The target is a SiaC family regulatory phosphoprotein domain-containing protein from Bacteroidota.

Target sequence, which may be one domain of the protein: MEKVHILPTNKTPEYLLEPKGNIKIKGRAIDESRTGIPEQVMKWIDSYLLNPADSTEVVIALEFLNSFNTIVLTSILKKMTQLIQQRRKLHIKWYYEEDDVDIFDRGEYISTVIDIPIEFIKTENISDC

Starting nanobody, numbered sequentially along the chain: QVQLQESGGGLVQPGGSLRLSCAASGFDVDDIPMGWFRQAPGKEREFVAASYSRYDITNYADSVKGRFTISTDNAKNTVYLQMNSLNSGDTAVYYCAAGENKNVVSSEPEKYAYWGQGTQVTVSS

Here is the predicted structure of the unmutated complex.
């Protein structure tokens, strides 16, 4: 299967989706319109799960994340948890800046809903992740 | 009752090795984030390594990568820190810790609710 790179906008994050098991979601997740991007990402994940890599790393480095897109991201990460049932490794890394309580709290909420551990990584500049 | 007991500290020459042990009771070490931290005199407690054995997650501070290895023995309910190529900067009291939230793996000490009393590691010629 092919890697997918969805370029960011001011309101939608970058997605890097690599079949070797490197997934990155970075930037700004504030658009509430029906862009089709979540559906594209979910279809890619469905295909990936048919023959996933032995290890999958998901990096979340969001400067902004509103409540609508928190629900979208939760659905994406929940689907990725199927890797655990397939006895594959899944490691989710959630970057946050110390003063951004909202980003940390949304990640903690997601970890509770999907009920798998997330590694929270404090950074001084989330755009460099 | 949750208890953590470190052992294995001591005096070692530069370039030497030590293995620290953290025996846990009151919970299973493979079902919660476990961490090693250290504190040198006059310094803040700093992160060394973390693991979540059930999910095969490990993370290390940059200063110890390649030299230290965190591991678990689930049958003994014990977490280990194998420390190789020790230098004077590794001199500290080493603490074992268990996470407060089972879904939060972190290098921040405030995310850990249970702590051992510490074991002294001294690297000197």

All structures and changes in binding described here are computed predictions, not laboratory measurements.

The first round makes the replacement Y52R in the binder's CDR2, where the tyrosine rests against P117 in a target loop. Predicted affinity with Y52R is improved. The arginine also rests on P117, and binder N103 now packs against that proline too. Arginine gains no charged partner, so the benefit may come from a better fit around the proline once the bulky tyrosine ring is gone. This variant becomes the reference, the design on which new replacements are made and against which they are judged.

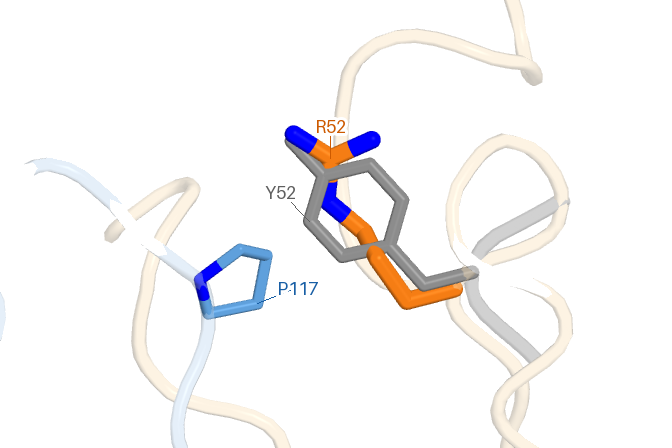
Y52R beside target P117, with the old side chain in gray, the new one in orange and the target in blue. Each close-up shows one of several predicted models, with close polar atoms joined by dashes; the text counts only contacts that most of the models share.

Round two tries N59R in CDR2. The asparagine packs against E119, on a target strand, and hydrogen bonds to it. Computed binding for N59R is essentially unaltered. The arginine keeps the packing, forms a salt bridge with E119, touches target I121 and hydrogen bonds to the backbone of target F120. The cost of ordering and desolvating a long, charged side chain may cancel these additions. The reference keeps N59.

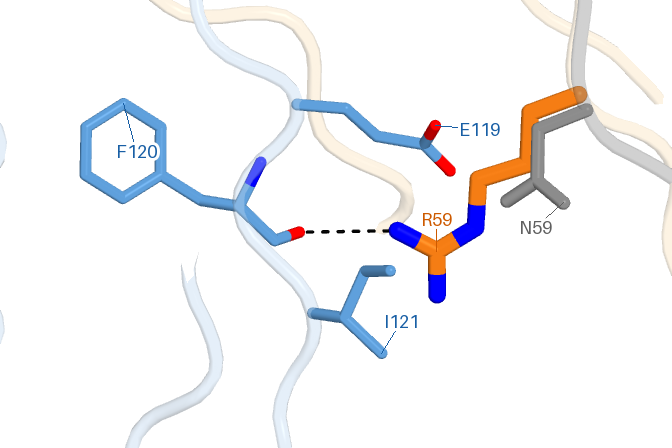
N59R with target E119, F120 and I121.

Round three makes I57F, at a CDR2 isoleucine that lies against target H91. The variant shows a predicted loss of affinity. Phenylalanine touches both H91 and target E119, but binder D56 stops packing on target K89, and binder V105 stops packing on E119. The larger ring probably makes room for itself at its neighbors' expense, and I57 stays.

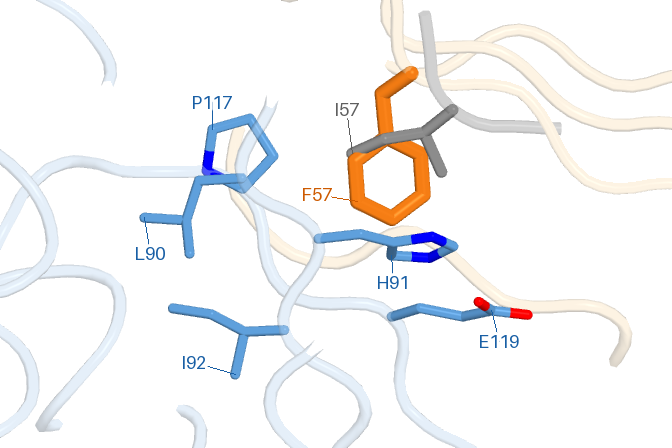
I57F among target L90, H91, I92, P117 and E119.

Round four returns to the asparagine that packs on and hydrogen bonds to target E119, this time with N59I. Owing to this replacement, the modelled complex strengthens greatly. Isoleucine gives up the hydrogen bond but still packs on E119. Elsewhere, binder I57 reaches target P117, and binder E110 forms a salt bridge with target K122. A compact side chain branched at its beta carbon favors an extended backbone, and may settle this part of CDR2 against the target. The reference now carries Y52R and N59I.

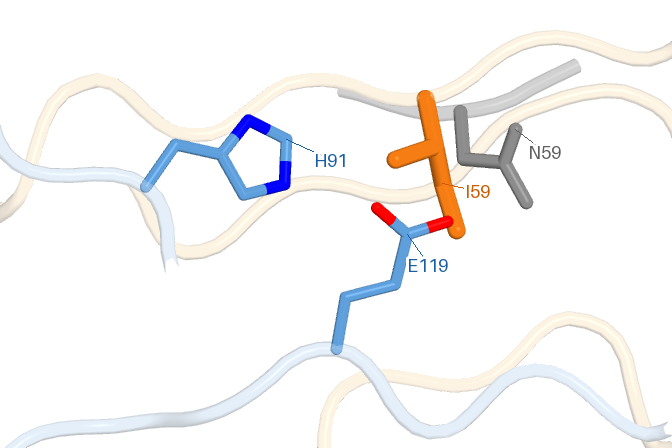
N59I with target H91 and E119.

Round five moves to CDR3 with V104K, replacing a valine that packs against target F120. Predicted affinity is severely compromised. The variant cannot be placed on the target with confidence, so its contacts are unknown. A likely explanation is that a long, charged lysine suits neither the space nor the nonpolar surface that valine occupies beside the aromatic ring. The replacement is dropped.

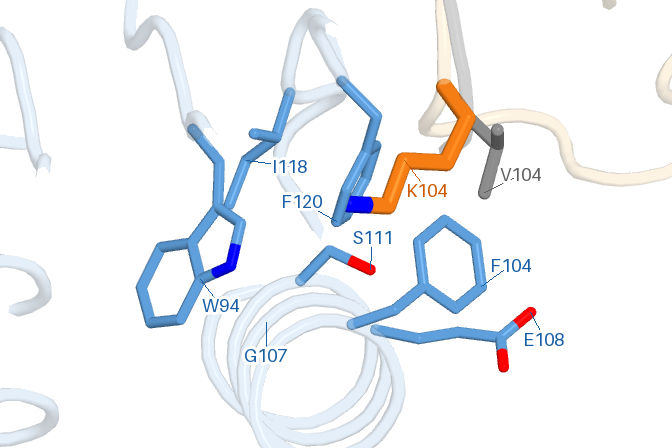
V104K laid onto the reference pose, with nearby target residues including F104, E108, I118 and F120.

Round six tests E110G, removing the CDR3 glutamate that forms a salt bridge with target K122. The calculation gives about the same binding as for the reference. Glycine makes no persistent contact with the target, which suggests that this bridge contributes little, perhaps because binder E108 also pairs with K122. The reference is unchanged.

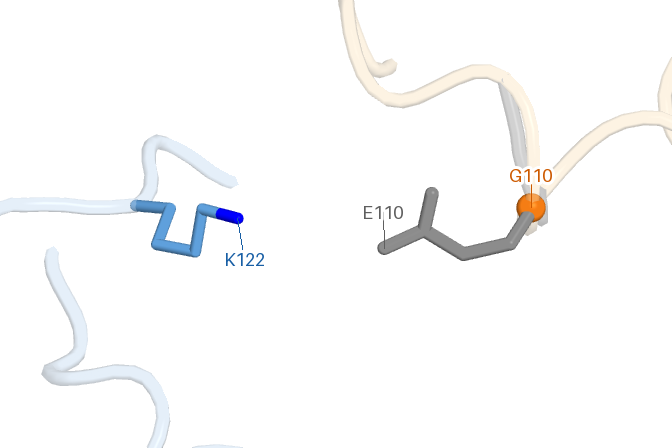
E110G near target K122.

Round seven makes V104N, again replacing the valine that sits on target F120. This variant loses predicted affinity. Asparagine still touches F120 and adds a hydrogen bond to target E108, but binder N101 loses its own hydrogen bond to that glutamate, and binder N103 no longer packs on target S111. The new bond thus seems only to displace an existing one. Together with the lysine result, this points to a preference for a small nonpolar residue, and V104 is retained.

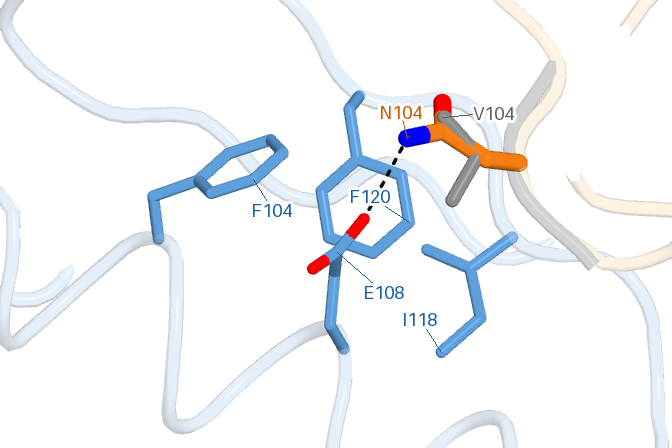
V104N with target F104, E108, I118 and F120.

Round eight introduces T58Y at a CDR2 threonine that only grazes target H91. With T58Y, the complex is expected to hold about as well as before. The tyrosine finds no lasting partner on the target, and the salt bridge from binder D56 to target K89 disappears. Added bulk apparently offers nothing at a position so marginal to the interface, and the reference keeps T58.

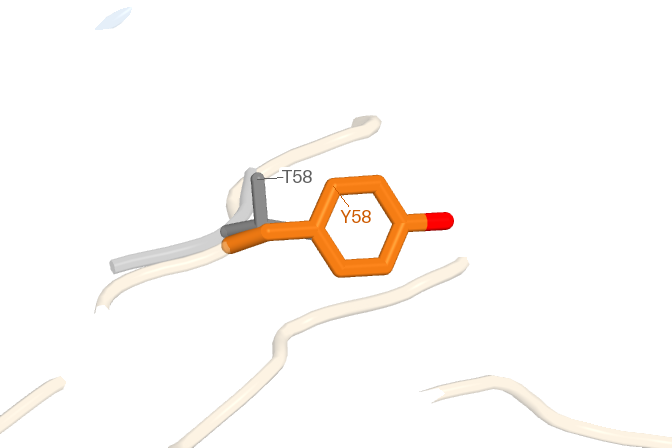
T58Y, with no target residue close enough to be drawn.

Round nine tries Y55R. This CDR2 tyrosine lies against I116 and P117 in the target loop. Predicted affinity with Y55R falls sharply, and no reliable binding arrangement emerges. The aromatic ring probably covers these nonpolar residues in a way that a flexible, charged arginine cannot. The same exchange helps at binder position 52, so two tyrosines touching one proline can have very different roles. Y55 stays.

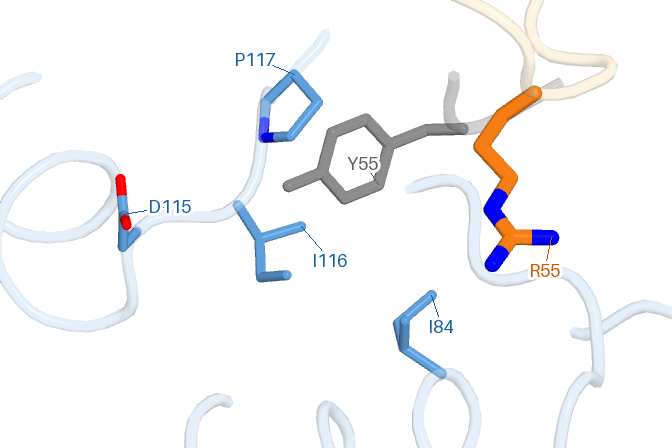
Y55R laid onto the reference pose, with target I84, D115, I116 and P117.

Round ten makes N103H in CDR3. The asparagine packs on target S111, I116 and P117, hydrogen bonds to the backbone of S111, and pairs its own backbone with that of target I118. Computed binding for N103H is about level with the reference. Histidine keeps the I118 pairing, packs on target S111, D115 and P117, and hydrogen bonds to D115. Meanwhile, binder K102 loses its salt bridge to D115 and binder I57 leaves P117. Gains and losses seem to balance around a preserved backbone bond, and N103 is kept.

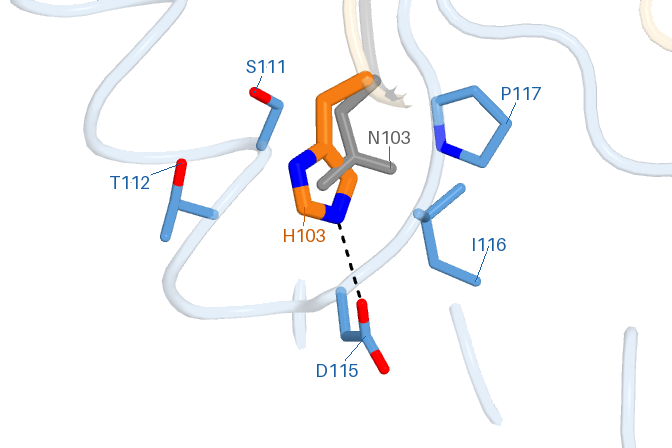
N103H with target S111, T112, D115, I116 and P117.

Round eleven tests R52H, replacing the arginine that rests on target P117. The variant matches the reference in predicted affinity. Histidine packs on the same proline, so the earlier gain is unlikely to depend on arginine's reach or full positive charge. Tyrosine touches P117 as well, and that shared contact does not explain why it fares worse than either. R52 remains.

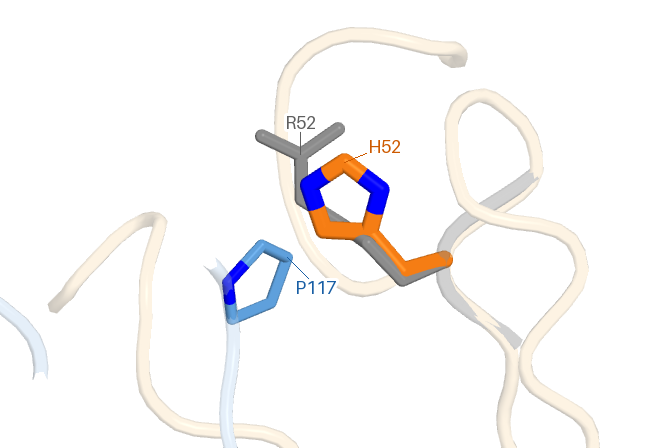
R52H beside target P117.

Round twelve makes V105T. This CDR3 valine packs on target E119, while its backbone hydrogen bonds to the backbones of target I118 and F120. Owing to V105T, the modelled complex weakens greatly. The backbone bonds survive, but the packing on E119 is lost. Threonine has nearly the shape of valine, with a hydroxyl in place of a methyl group, so the penalty probably comes from putting a polar group where nonpolar packing shelters the paired strands. The reference keeps V105.

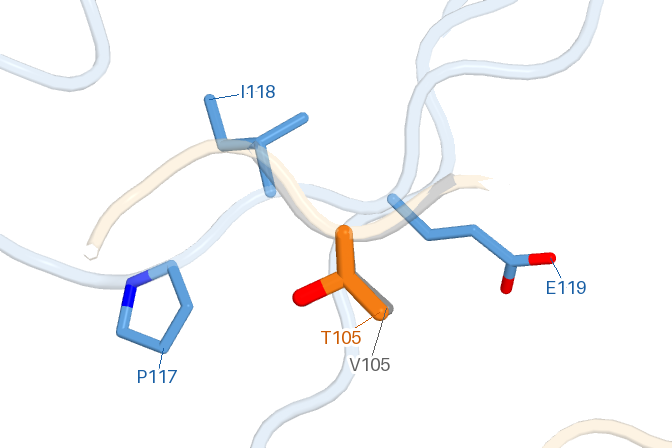
V105T with target P117, I118 and E119.

Round thirteen tries T58S, trimming the threonine that brushes target H91. Predicted affinity is effectively unaltered. Serine has no stable contact with the target, and binder D56 exchanges its packing and salt bridge with target K89 for a hydrogen bond involving the backbone. Since both a larger and a smaller residue are tolerated, position 58 seems to matter little. The replacement is not carried forward.

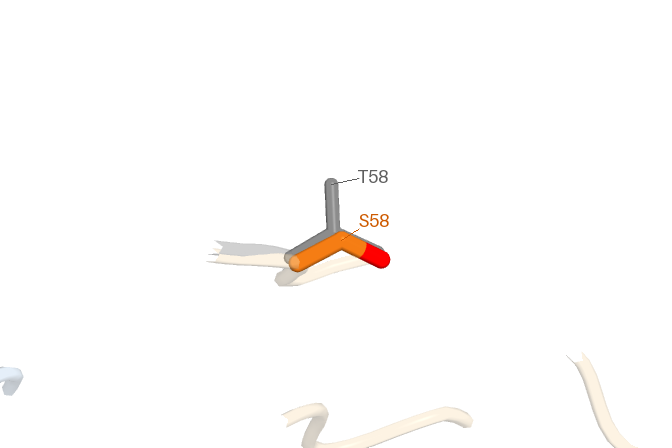
T58S, with no target residue near enough to appear.

Round fourteen makes K111R at a CDR3 lysine that leans on F104 in a target helix. For K111R, the computed binding stays much the same. Arginine leans on the same ring, and either long, positive side chain can presumably supply this contact. K111 is retained.

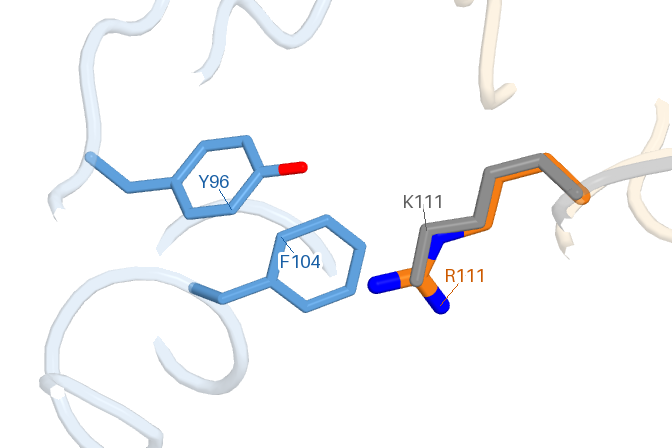
K111R with target Y96 and F104.

Round fifteen tests E110D, shortening the binder glutamate that pairs with target K122. The variant shows neither a gain nor a loss in predicted affinity. Aspartate keeps the charge but no longer holds a steady contact with the target. This agrees with the glycine result in suggesting that the bridge is dispensable, and the reference stands.

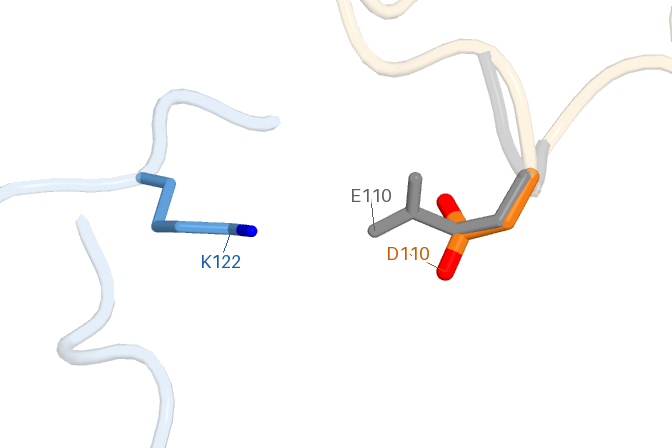
E110D near target K122.

Round sixteen makes E108T in the binder's CDR3, where the glutamate both packs against target K122 and forms a salt bridge with it. As a result of E108T, the complex is predicted to weaken. Threonine only skims target Y96 and K122, and the bridge from binder E110 to K122 also disappears. The lysine is left without either acidic partner, which probably explains why this change costs more than those at position 110. Binder E108 stays.

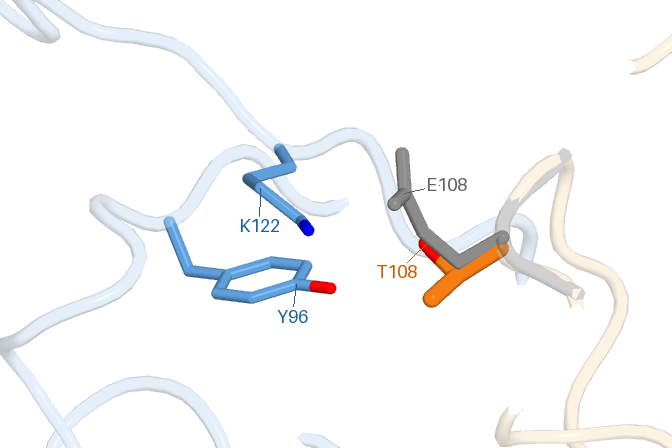
Binder E108T with target Y96 and K122.

Round seventeen tries D56L, at the CDR2 aspartate that packs on target K89 and pairs with its charge. Predicted affinity with D56L is about the same. Leucine keeps the packing without the salt bridge. That bridge also vanishes without penalty in both variants at position 58, so it seems to add little, as is common for ion pairs open to water. The reference keeps D56.

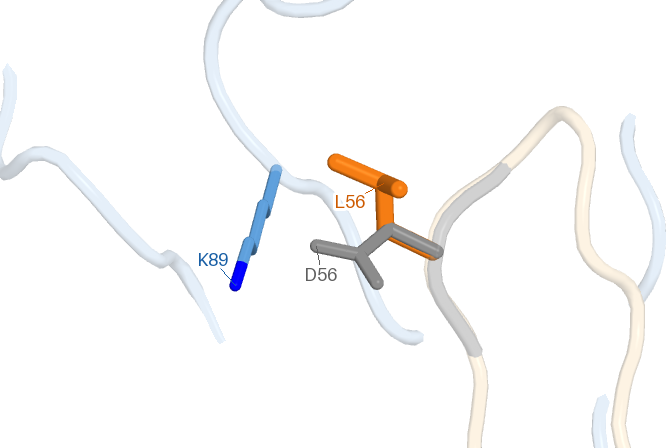
D56L beside target K89.

Round eighteen makes I59T, replacing the isoleucine that packs on target E119. Computed binding for I59T is comparable to that of the reference. Threonine packs on E119 and hydrogen bonds to it, while binder E110 loses its bridge to target K122. Threonine and isoleucine share a beta branch that asparagine and arginine lack, so shape explains this position more plausibly than hydrophobicity alone. I59 is kept.

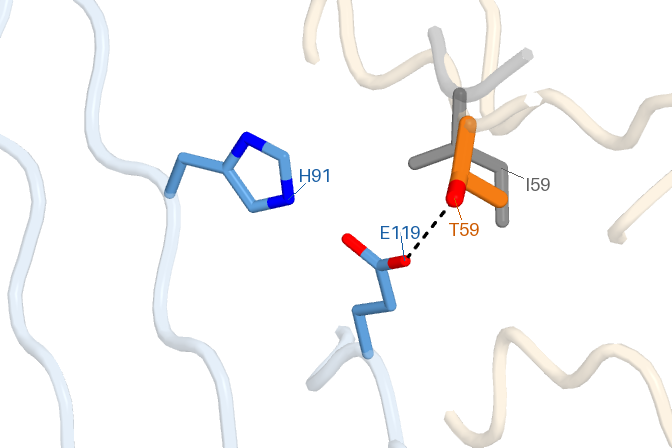
I59T with target H91 and E119.

The best design overall is the reference from round four, carrying Y52R and N59I. It is predicted to bind far better than the starting nanobody, and its interface is modelled with confidence.

Final sequence: QVQLQESGGGLVQPGGSLRLSCAASGFDVDDIPMGWFRQAPGKEREFVAASRSRYDITIYADSVKGRFTISTDNAKNTVYLQMNSLNSGDTAVYYCAAGENKNVVSSEPEKYAYWGQGTQVTVSS

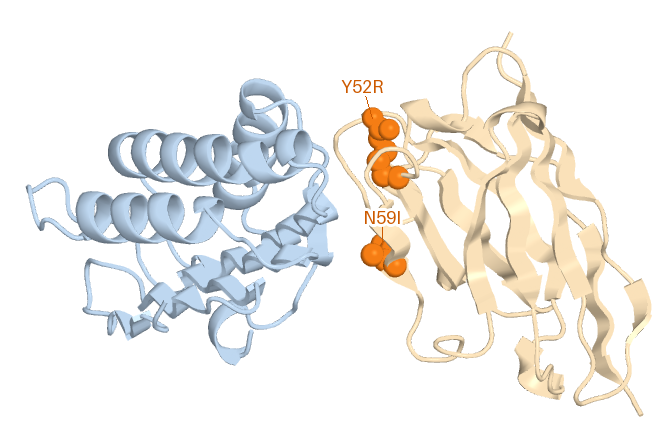
The whole final complex, with the target in pale blue, the binder in pale orange and the side chains from Y52R and N59I as orange spheres.

Against this target, the predictions favor a binder whose CDR3 backbone, at positions 103 and 105, pairs with the target strand at I118 and F120. Small nonpolar side chains suit this stretch, with binder V104 on target F120 and binder V105 on target E119. Further along CDR3, a glutamate at binder position 108 is favored as the partner for target K122. In CDR2, the preferred residues are tyrosine at 55 over target I116 and P117, isoleucine at 57 against target H91, arginine or histidine at 52, and a beta-branched isoleucine or threonine at 59 against target E119.

The predictions argue against polar or charged replacements at binder position 104, even a hydroxyl at 105, arginine at 55, a bulky ring at 57 and a short neutral residue at 108. Binder positions 56, 58, 103, 110 and 111 tolerate the replacements tried but gain nothing from them. Added hydrogen bonds and salt bridges are a poor guide to predicted affinity here, and the favored designs are those whose side chains fit without disturbing the strand pairing or the nonpolar packing around it.